# Replacements in an antibody Fv against a bacterial Rieske domain-containing protein

The target was a Rieske domain-containing protein from Bacteria.

Target sequence: MHATALCPLNDLCNGTIGSAFLENGRRIAIYHVDGNVYATDDRCTHGDASLADEGSLEGHTVECGLHLGAFDVRTGAATSAPCVHAIKTYPVEVRDGQVWLSAEAAACDAT

Starting Fv, with VH and VL each numbered sequentially: VH: QVQLVQSGAEVKKPGASVKVSCKASGYTFLNYVINWMRQAPGQGLEWMGWIRVYNGKTTYADKFQGRVTFTLDTSISTAYMELSRLRSDDTAVYYCARSNPFNPPFLYWGQGTLVTVSS VL: DVVMTQSPLSLPVTLGQPASISCRSSQSLVRGRGNRKLHWYLQKPGQSPQLLIYLASNRASGVPDRFSGSGSGTDFTLKISRVEAEDVGVYYCMQSLDGRATFGQGTKLEIK

This is the structural model for those sequences.
């Protein structure tokens, strides 16, 4: 059983960033890359910037709007200096044309 | 099916205010941004600003700063645009559009609301 | 203030012929690692605008592949490989830098 349906895939155009709230009130960013979806915390670990609101997605790399760092959306790994801290990822999947939060399993806690 | 349904046409006198509504359905209202645009007769599109639904944060285009106010009623999934101190050159069709925020930009638009300002 | 300039402003085209619309910005629309904050809309007569192209070159869902977008920096182009009657309307480019937007003046496409 999936915990939460987040949005239709067609609402999240290829190469764009969406957002949703988890049940605990935490905001996540959702990325569409060539038919696959990924999710991270919305707040950049390097600064107080929103990835969904201010980020730029190119391939699997999201850059913070303040140009403070970049992350691989598949793993949460920091991919450019000066950012050294990973961002937490969330398991999401596409099923029946919908984006689902399949489990809020703890990845490496970035706080 | 995402829909943005706007309130009906308005006729106003100079100096009055107008409040246009934009009722959203078919998606989680909280997760998106509502933008407002207008288009004077025979003219191009003009961006007025946006409101982020989950926190009410607004950004207004400089031209409208001080005259426009965006508000929300999240209990009925509705956004509002109020324009004050109306002038005849505020006669236009006003549109709402959903974005996330500009990724993707303005995929879904309301049907438009004609506001006519005349003496 | 980002100024967006379209050309031509009026574009009469014979059915089945190609069409090309230019959009120029007063500053680079590129952010990050090449993300191009430029979008195209079509407003058909009597209708609300509809998204055609986002992030310079991506077609929105349901947009025919005869529409293509290209460009980077300050110069962007929308092309229609073979104009059809349903393509009549006004085309707008729009920049979306830094949480703000500006439309070009519009290009009216008509069948001659």
């Amino acid at each position: 059983m999936h915990a939460t349906a987040l949005c239709p895939l067609n609402d999240l155009c290829n190469g764009t960033i969406g957002s949703a709230f988890l049940e605990n009130g935490r905001r996540i960013a959702i990325y569409h890359v060539d038919g696959n979806v990924y999710a991270t915390d919305d707040r950049c670990t390097h600064g107080d910037a929103s990835l969904a609101d201010e980020g730029s997605l190119e391939g699997h790399t999201v850059e913070c709007g303040l140009h403070l760092g970049a992350f691989d959306v598949r793993t949460g790994a920091a991919t450019s200096a000066p950012c050294v801290h990973a961002i937490k990822t969330y398991p999401v999947e596409v099923r029946d044309g919908q984006v689902w939060l399949s489990a809020e399993a703890a990845a490496c806690d970035a706080t | 099916q995402v829909q943005l349904v706007q309130s009906g046409a308005e006729v106003k006198k100079p100096g009055a205010s107008v409040k246009v509504s934009c009722k959203a359905s078919g998606y989680t209202f909280l997760n998106y941004v509502i933008n407002w645009m207008r288009q004077a007769p025979g003219q191009g599109l003009e961006w007025m600003g946006w409101i982020r639904v989950y926190n009410g944060k607004t950004t207004y285009a400089d031209k409208f700063q001080g005259r426009v106010t965006f508000t929300l009623d999240t209990s009925i999934s509705t956004a509002y645009m109020e324009l004050s101190r109306l002038r005849s050159d505020d006669t236009a069709v006003y549109y709402c559009a959903r974005s996330n925020p500009f990724n993707p930009p303005f995929l879904y638009w309301g049907q438009g609301t004609l506001v006519t300002v005349s003496s | 203030d980002v100024v967006m300039t379209q050309s031509p402003l009026s574009l009469p085209v014979t059915l089945g012929q190609p069409a090309s619309i230019s959009c120029r910005s007063s500053q680079s629309l590129v952010r990050g690692r090449g993300n191009r904050k430029l979008h195209w809309y079509l407003q058909k007569p009597g209708q609300s605008p509809q998204l055609l192209i986002y992030l310079a070159s991506n077609r929105a869902s349901g947009v025919p592949d005869r529409f293509s977008g290209s460009g980077s920096g300050t110069d962007f182009t929308l092309k229609i490989s073979r104009v059809e009657a349903e393509d009549v309307g006004v085309y707008y480019c729009m920049q979306s830098l830094d949480g703000r937007a500006t439309f070009g003046q519009g290009t009216k496409l008509e069948i001659k």

All structures and binding outcomes described here came from computational prediction rather than measurement.

## 1. VH N100P and VL R33N

Combining VH N100P in CDR-H3 with VL R33N in CDR-L1 greatly reduced predicted binding. In the starting template, VH N100 had grazed target I17, G18 and S19, while VL R33 had rested against target E58 and T61. The candidate could not be placed reliably on the target, so neither replacement could be assessed structurally. Both were discarded.

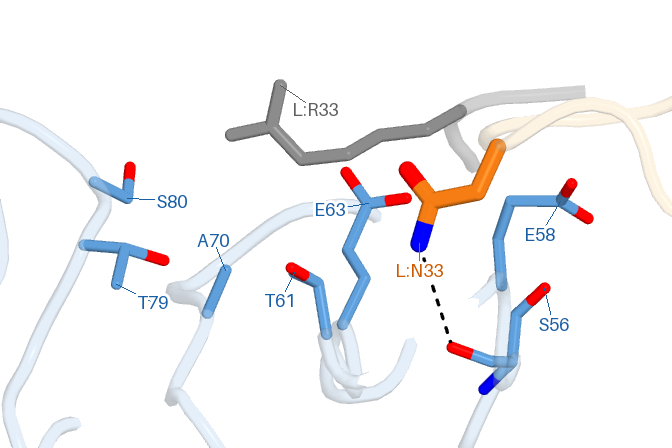
VL R33N near target E58 and T61, with the old side chain gray, the new one orange and target residues blue. Each close-up shows one of several predicted models, with close polar atoms joined by dashes; a bond that most other predictions lack is treated as absent in the text.

## 2. VH P101L and VH P104S

With VH P101L and VH P104S, both in CDR-H3, predicted binding was sharply reduced. The prolines had lain against target D53 and T16, respectively, and no dependable complex was obtained after their replacement. A change in loop shape or crowding by leucine was possible, but unconfirmed. The template was retained.

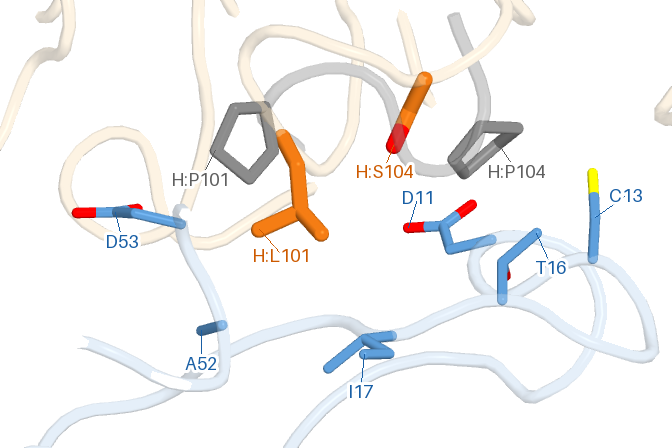
VH P101L and VH P104S near target T16 and D53.

## 3. VH N100T and VH P104S

Pairing VH N100T with VH P104S left predicted binding essentially unchanged. Threonine settled against target G18, which asparagine had only brushed, while serine gave up the proline's contact with target T16. Neither was kept, but tolerance of VH P104S here suggested that the preceding loss involved VH P101L, alone or in combination.

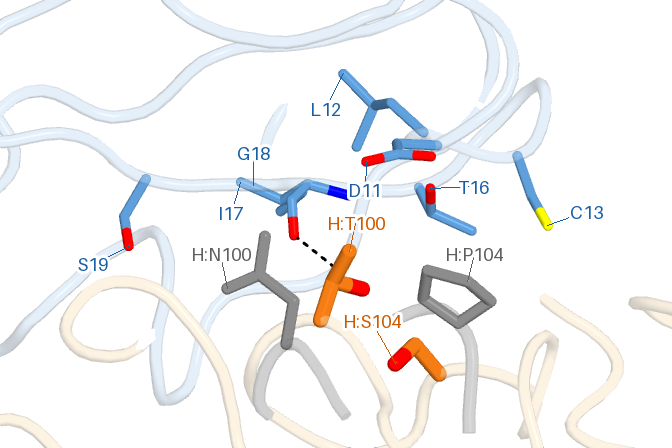
VH N100T and VH P104S beside target T16, I17 and G18.

## 4. VH P101S and VL G34N

The candidate carrying VH P101S and VL G34N showed improved predicted binding. Serine preserved the contact with target D53, and the VL N34 backbone hydrogen-bonded to target E58, which glycine had scarcely reached. VH N103 gained a hydrogen bond to the target D53 backbone, although VH R52 stopped packing against that residue. A small, less constrained serine may have let CDR-H3 settle differently, but the two effects were not separated. This candidate became the template.

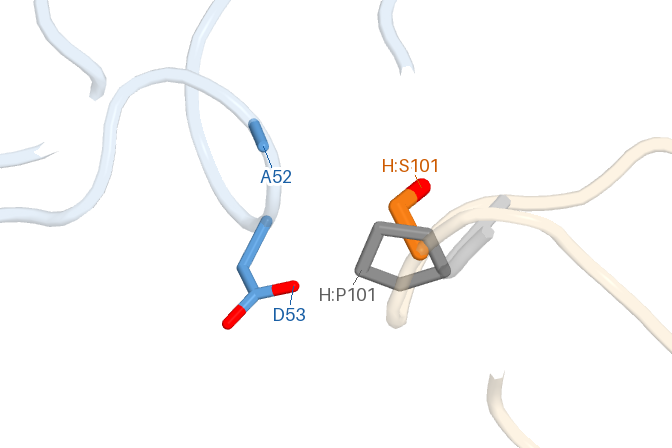
VH P101S beside target A52 and D53.

## 5. VH N100H and VL N34H

Predicted binding was about the same after VH N100H and VL N34H. Where asparagine had made only glancing contacts, VH H100 packed against target C7, D11, L12 and G18 and hydrogen-bonded to the D11 backbone. VL H34 kept the bond to target E58, as suited an interaction made through the binder's main chain. The added contacts brought no net benefit, and the template stood.

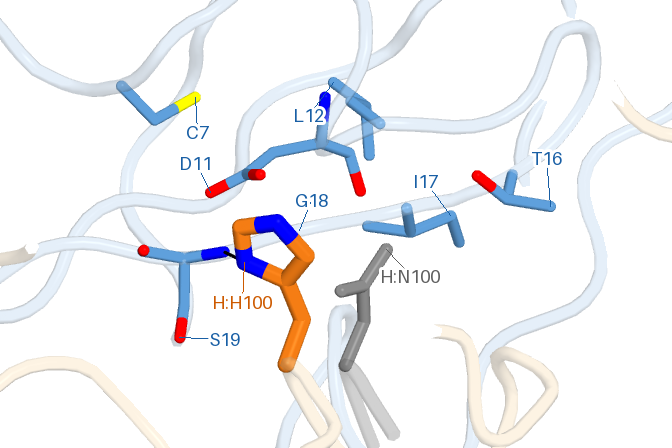
VH N100H among target C7, D11, L12 and G18.

## 6. VH N100Y and VL K37T

Introducing VH N100Y with VL K37T also left predicted binding effectively unchanged. Tyrosine lay against target D11, L12 and C13 and bonded to the backbones of D11 and C13. In CDR-L1, threonine lost lysine's marginal contacts with target G55 and S56, and VL N35 lost its bond to the target L57 backbone. Gains in one loop may have offset losses in the other. Neither replacement was carried forward.

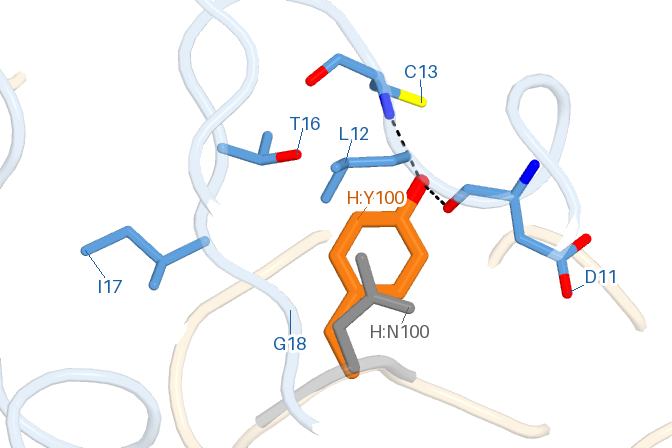
VH N100Y near target D11, L12 and C13.

## 7. VH Y54W and VH F102Y

The aromatic replacements VH Y54W and VH F102Y reduced predicted binding. Tryptophan in CDR-H2 still met target F21 and R27, and tyrosine in CDR-H3 still met target D53. VH R52 no longer sat close to the like-charged target R27, but VH N103 lost its bond to the target D53 backbone. The larger side chains may have shifted the loops without reaching new partners. The template was kept.

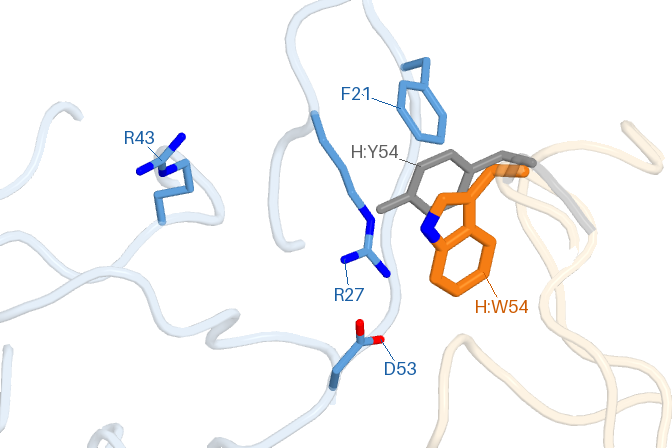
VH Y54W beside target F21 and R27.

## 8. VH P105A and VL N34R

A large reduction in predicted binding followed VH P105A and VL N34R. Alanine lost the proline's faint contacts with target C13 and T16, whereas arginine preserved the main-chain bond to target E58. The bond from VH N103 to target D53 again disappeared. These modest changes did not explain the size of the effect, and the candidate was dropped.

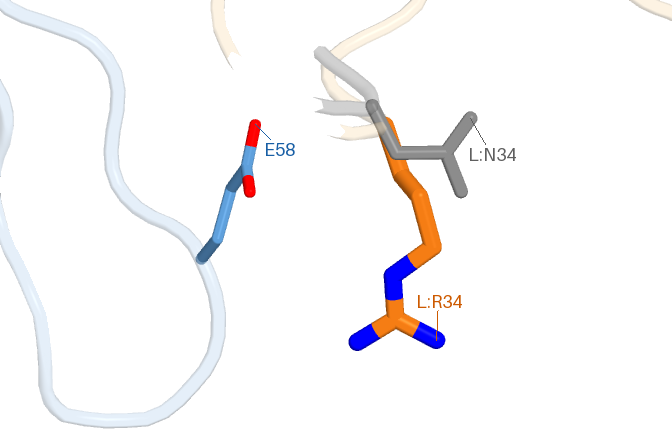
VL N34R beside target E58.

## 9. VH N31Q and VL Y54L

VH N31Q in CDR-H1 and VL Y54L in the framework together made no clear difference to predicted binding. Glutamine stayed against target A20 but traded a main-chain bond to target S19 for a bond to the target F21 backbone. Leucine retained contact with target C13 while losing tyrosine's interactions with N14 and T16.

Elsewhere, VH Y32 and VH R52 gained packing against target D11 and F21, respectively, and VH N100 bonded to the target S19 backbone. VH N103 lost its bond to target D53, so that loss did not always accompany a reduction. The template remained in place.

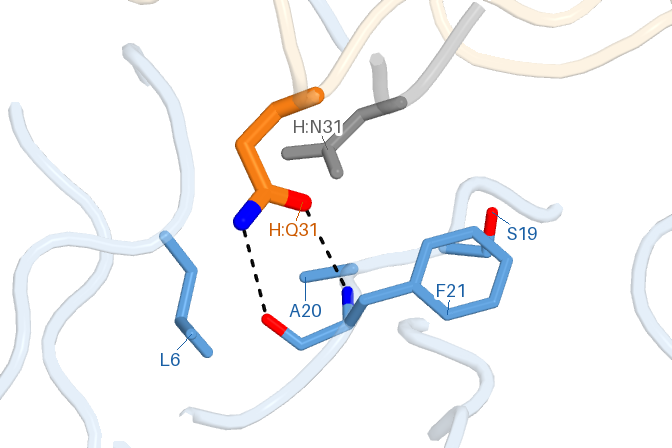
VH N31Q along target S19, A20 and F21.

## 10. VH N103K and VL R31Y

Predicted binding was reduced by VH N103K with VL R31Y. Lysine maintained the bond to the target D53 backbone. Tyrosine, replacing an arginine that had skimmed target S56, packed against target S56 and G65 and bonded to the E54 backbone. VL R33 added a salt bridge to target E63, and VL N35 a hydrogen bond to target S56. These gains did not account for the outcome, and both replacements were set aside.

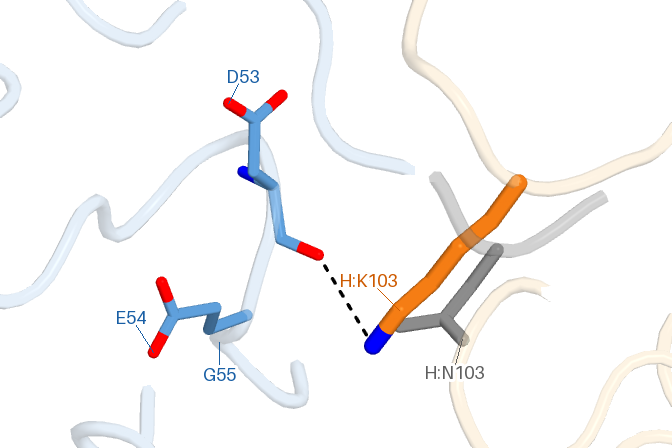
VH N103K near target D53, E54 and G55.

## 11. VH L30I and VH S101P

Combining VH L30I with the reversion VH S101P reduced predicted binding. Isoleucine in CDR-H1 met target F21 more fully than leucine had, and proline remained against target D53. VH N103 switched its bond from the backbone of target D53 to that of G55, while VH N100 gained one to the target I17 backbone. Together with candidate 4, this suggested that serine suited VH 101 better than proline, although neither comparison isolated it. The template was retained.

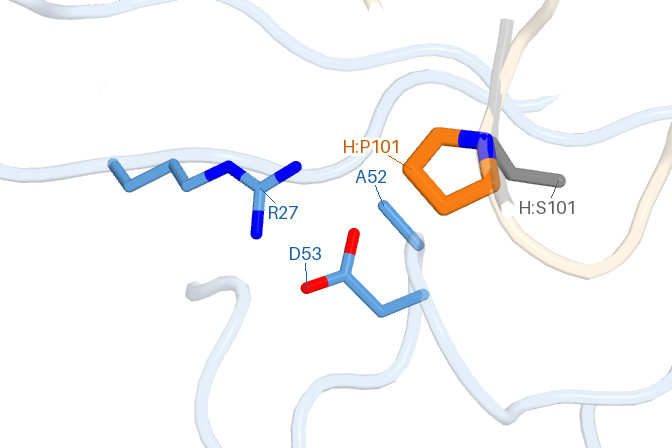
VH S101P near target R27, A52 and D53.

## 12. VH F102P and VL N34G

With VH F102P and the reversion VL N34G, predicted binding improved. Proline took over phenylalanine's packing against target D53, and VH R52 gained a hydrogen bond to target S19. The restored glycine lost the main-chain bond to target E58, indicating that this bond was dispensable here. The compact proline ring may have held CDR-H3 in a suitable turn. Both replacements entered the template.

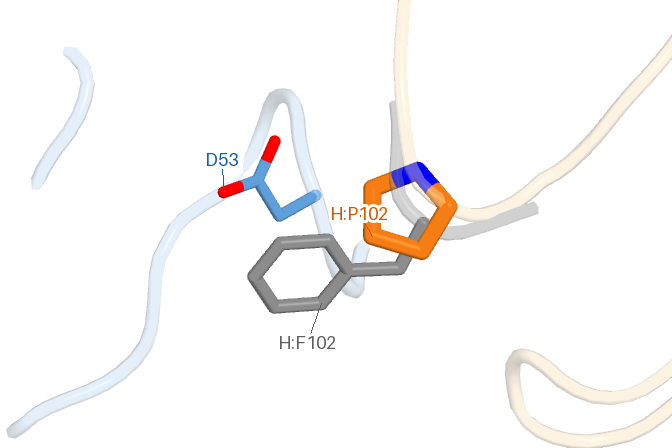
VH F102P beside target D53.

## 13. VH P104G and VH P105L

The adjacent replacements VH P104G and VH P105L improved predicted binding. Neither proline nor glycine at VH 104 made a persistent contact, but VH L105 packed against target C13, which proline had only grazed. VH L107 also reached target C13, and the backbones of VL R33 and G34 bonded to target E58, while VL Y54 lost its packing against target T16. Leucine plausibly suited the nonpolar cysteine side chain, with glycine supplying the flexibility to position it. The pair was carried forward as the new template.

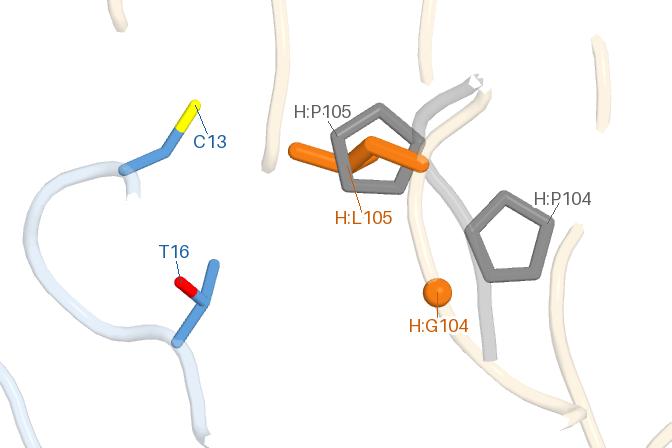
VH P104G and VH P105L near target C13 and T16.

## 14. VH N100P and VL R33N

On this template, VH N100P and VL R33N reduced predicted binding. Proline, which cannot donate a hydrogen bond, lost asparagine's bond to the target D11 backbone and its packing against G18. VL N33 touched target E58 without the former main-chain bond. Bonds from VH N31 to target S19 and from VL G34 to target E58 also disappeared, apparently outweighing a new one between VL K37 and target S56. The pair was discarded.

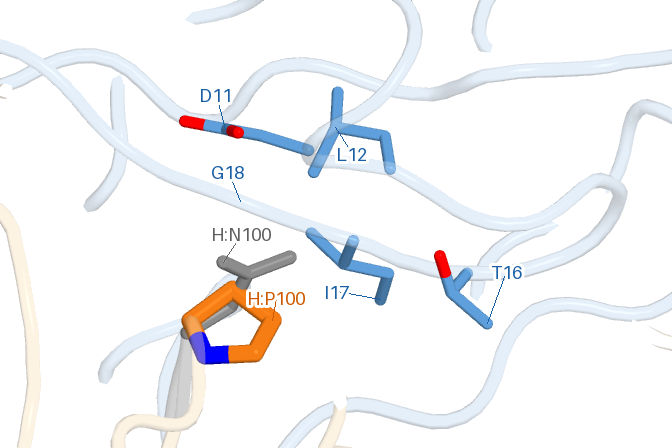
VH N100P near target D11, L12 and G18.

## 15. VH L30V and VH S101D

The candidate with VH L30V and VH S101D had reduced predicted binding. Valine, like leucine, hardly reached target F21. Aspartate kept serine's light contacts with target A52 and D53 and brushed I17, possibly incurring repulsion from the acidic D53. Packing of VH N100 against target G18 and of VL L55 against target G15 was lost, as was the bond from VL R33 to target E58. The template stood.

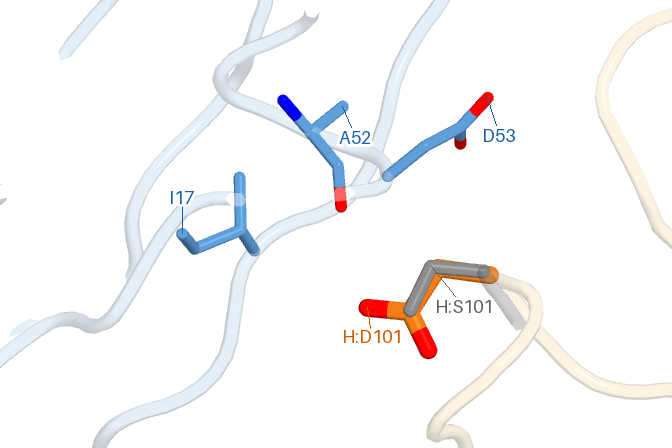
VH S101D near target I17, A52 and D53.

## 16. VH N103K and VL G34K

Two lysine replacements, VH N103K and VL G34K, left predicted binding roughly unchanged. VH K103 lay against target E54 and bonded to its backbone instead of that of D53, while VL K34 kept the main-chain bond to target E58. Neither formed a salt bridge despite these acidic neighbors, and neither was adopted.

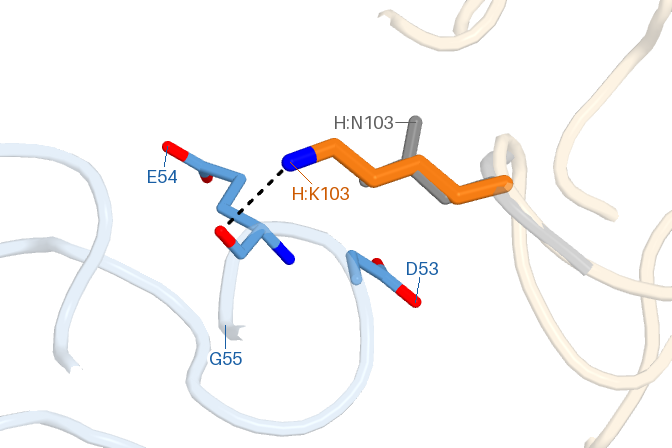
VH N103K alongside target D53, E54 and G55.

## Final design and target preferences

Candidate 13 was the best design overall, with a confidently modelled interface and greatly improved predicted binding relative to the start. It carried VH P101S, F102P, P104G and P105L, all in CDR-H3, while VL had returned to its original sequence.

Final Fv: VH: QVQLVQSGAEVKKPGASVKVSCKASGYTFLNYVINWMRQAPGQGLEWMGWIRVYNGKTTYADKFQGRVTFTLDTSISTAYMELSRLRSDDTAVYYCARSNSPNGLFLYWGQGTLVTVSS VL: DVVMTQSPLSLPVTLGQPASISCRSSQSLVRGRGNRKLHWYLQKPGQSPQLLIYLASNRASGVPDRFSGSGSGTDFTLKISRVEAEDVGVYYCMQSLDGRATFGQGTKLEIK

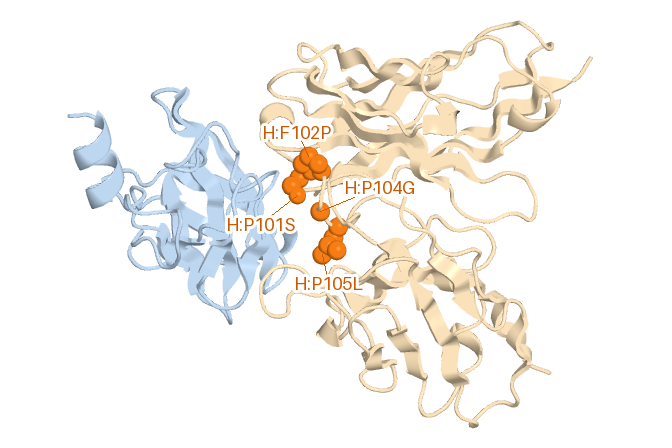
The final complex, with the target pale blue, the binder pale orange and side chains that differ from the start as orange spheres.

The predictions favored a binder that paired target D11 and D53 with arginines at VH 98 and 52, respectively. Hydrogen bonds from VH Y32, N100 and Y108 supported the first site, and one from VH N103 supported the second. VH N31 met target S19 and A20, VH Y54 covered target F21 and R27, and nonpolar surfaces of VH L105, VH L107 and VL Y54 gathered around target C13. VL 33 to 35 held target E58 through their backbones, requiring no side chain at VL 34.

Within CDR-H3, the favored pattern was a small neutral residue at VH 101, proline at 102, glycine at 104 and leucine at 105. Because replacements came in pairs, individual preferences remained inferences. The predictions argued against candidates with proline at VH 100, leucine or aspartate at VH 101, enlarged aromatics at VH 54 and 102, or alanine at VH 105 combined with arginine at VL 34. Extra contacts or added positive charge were not by themselves enough to improve predicted binding.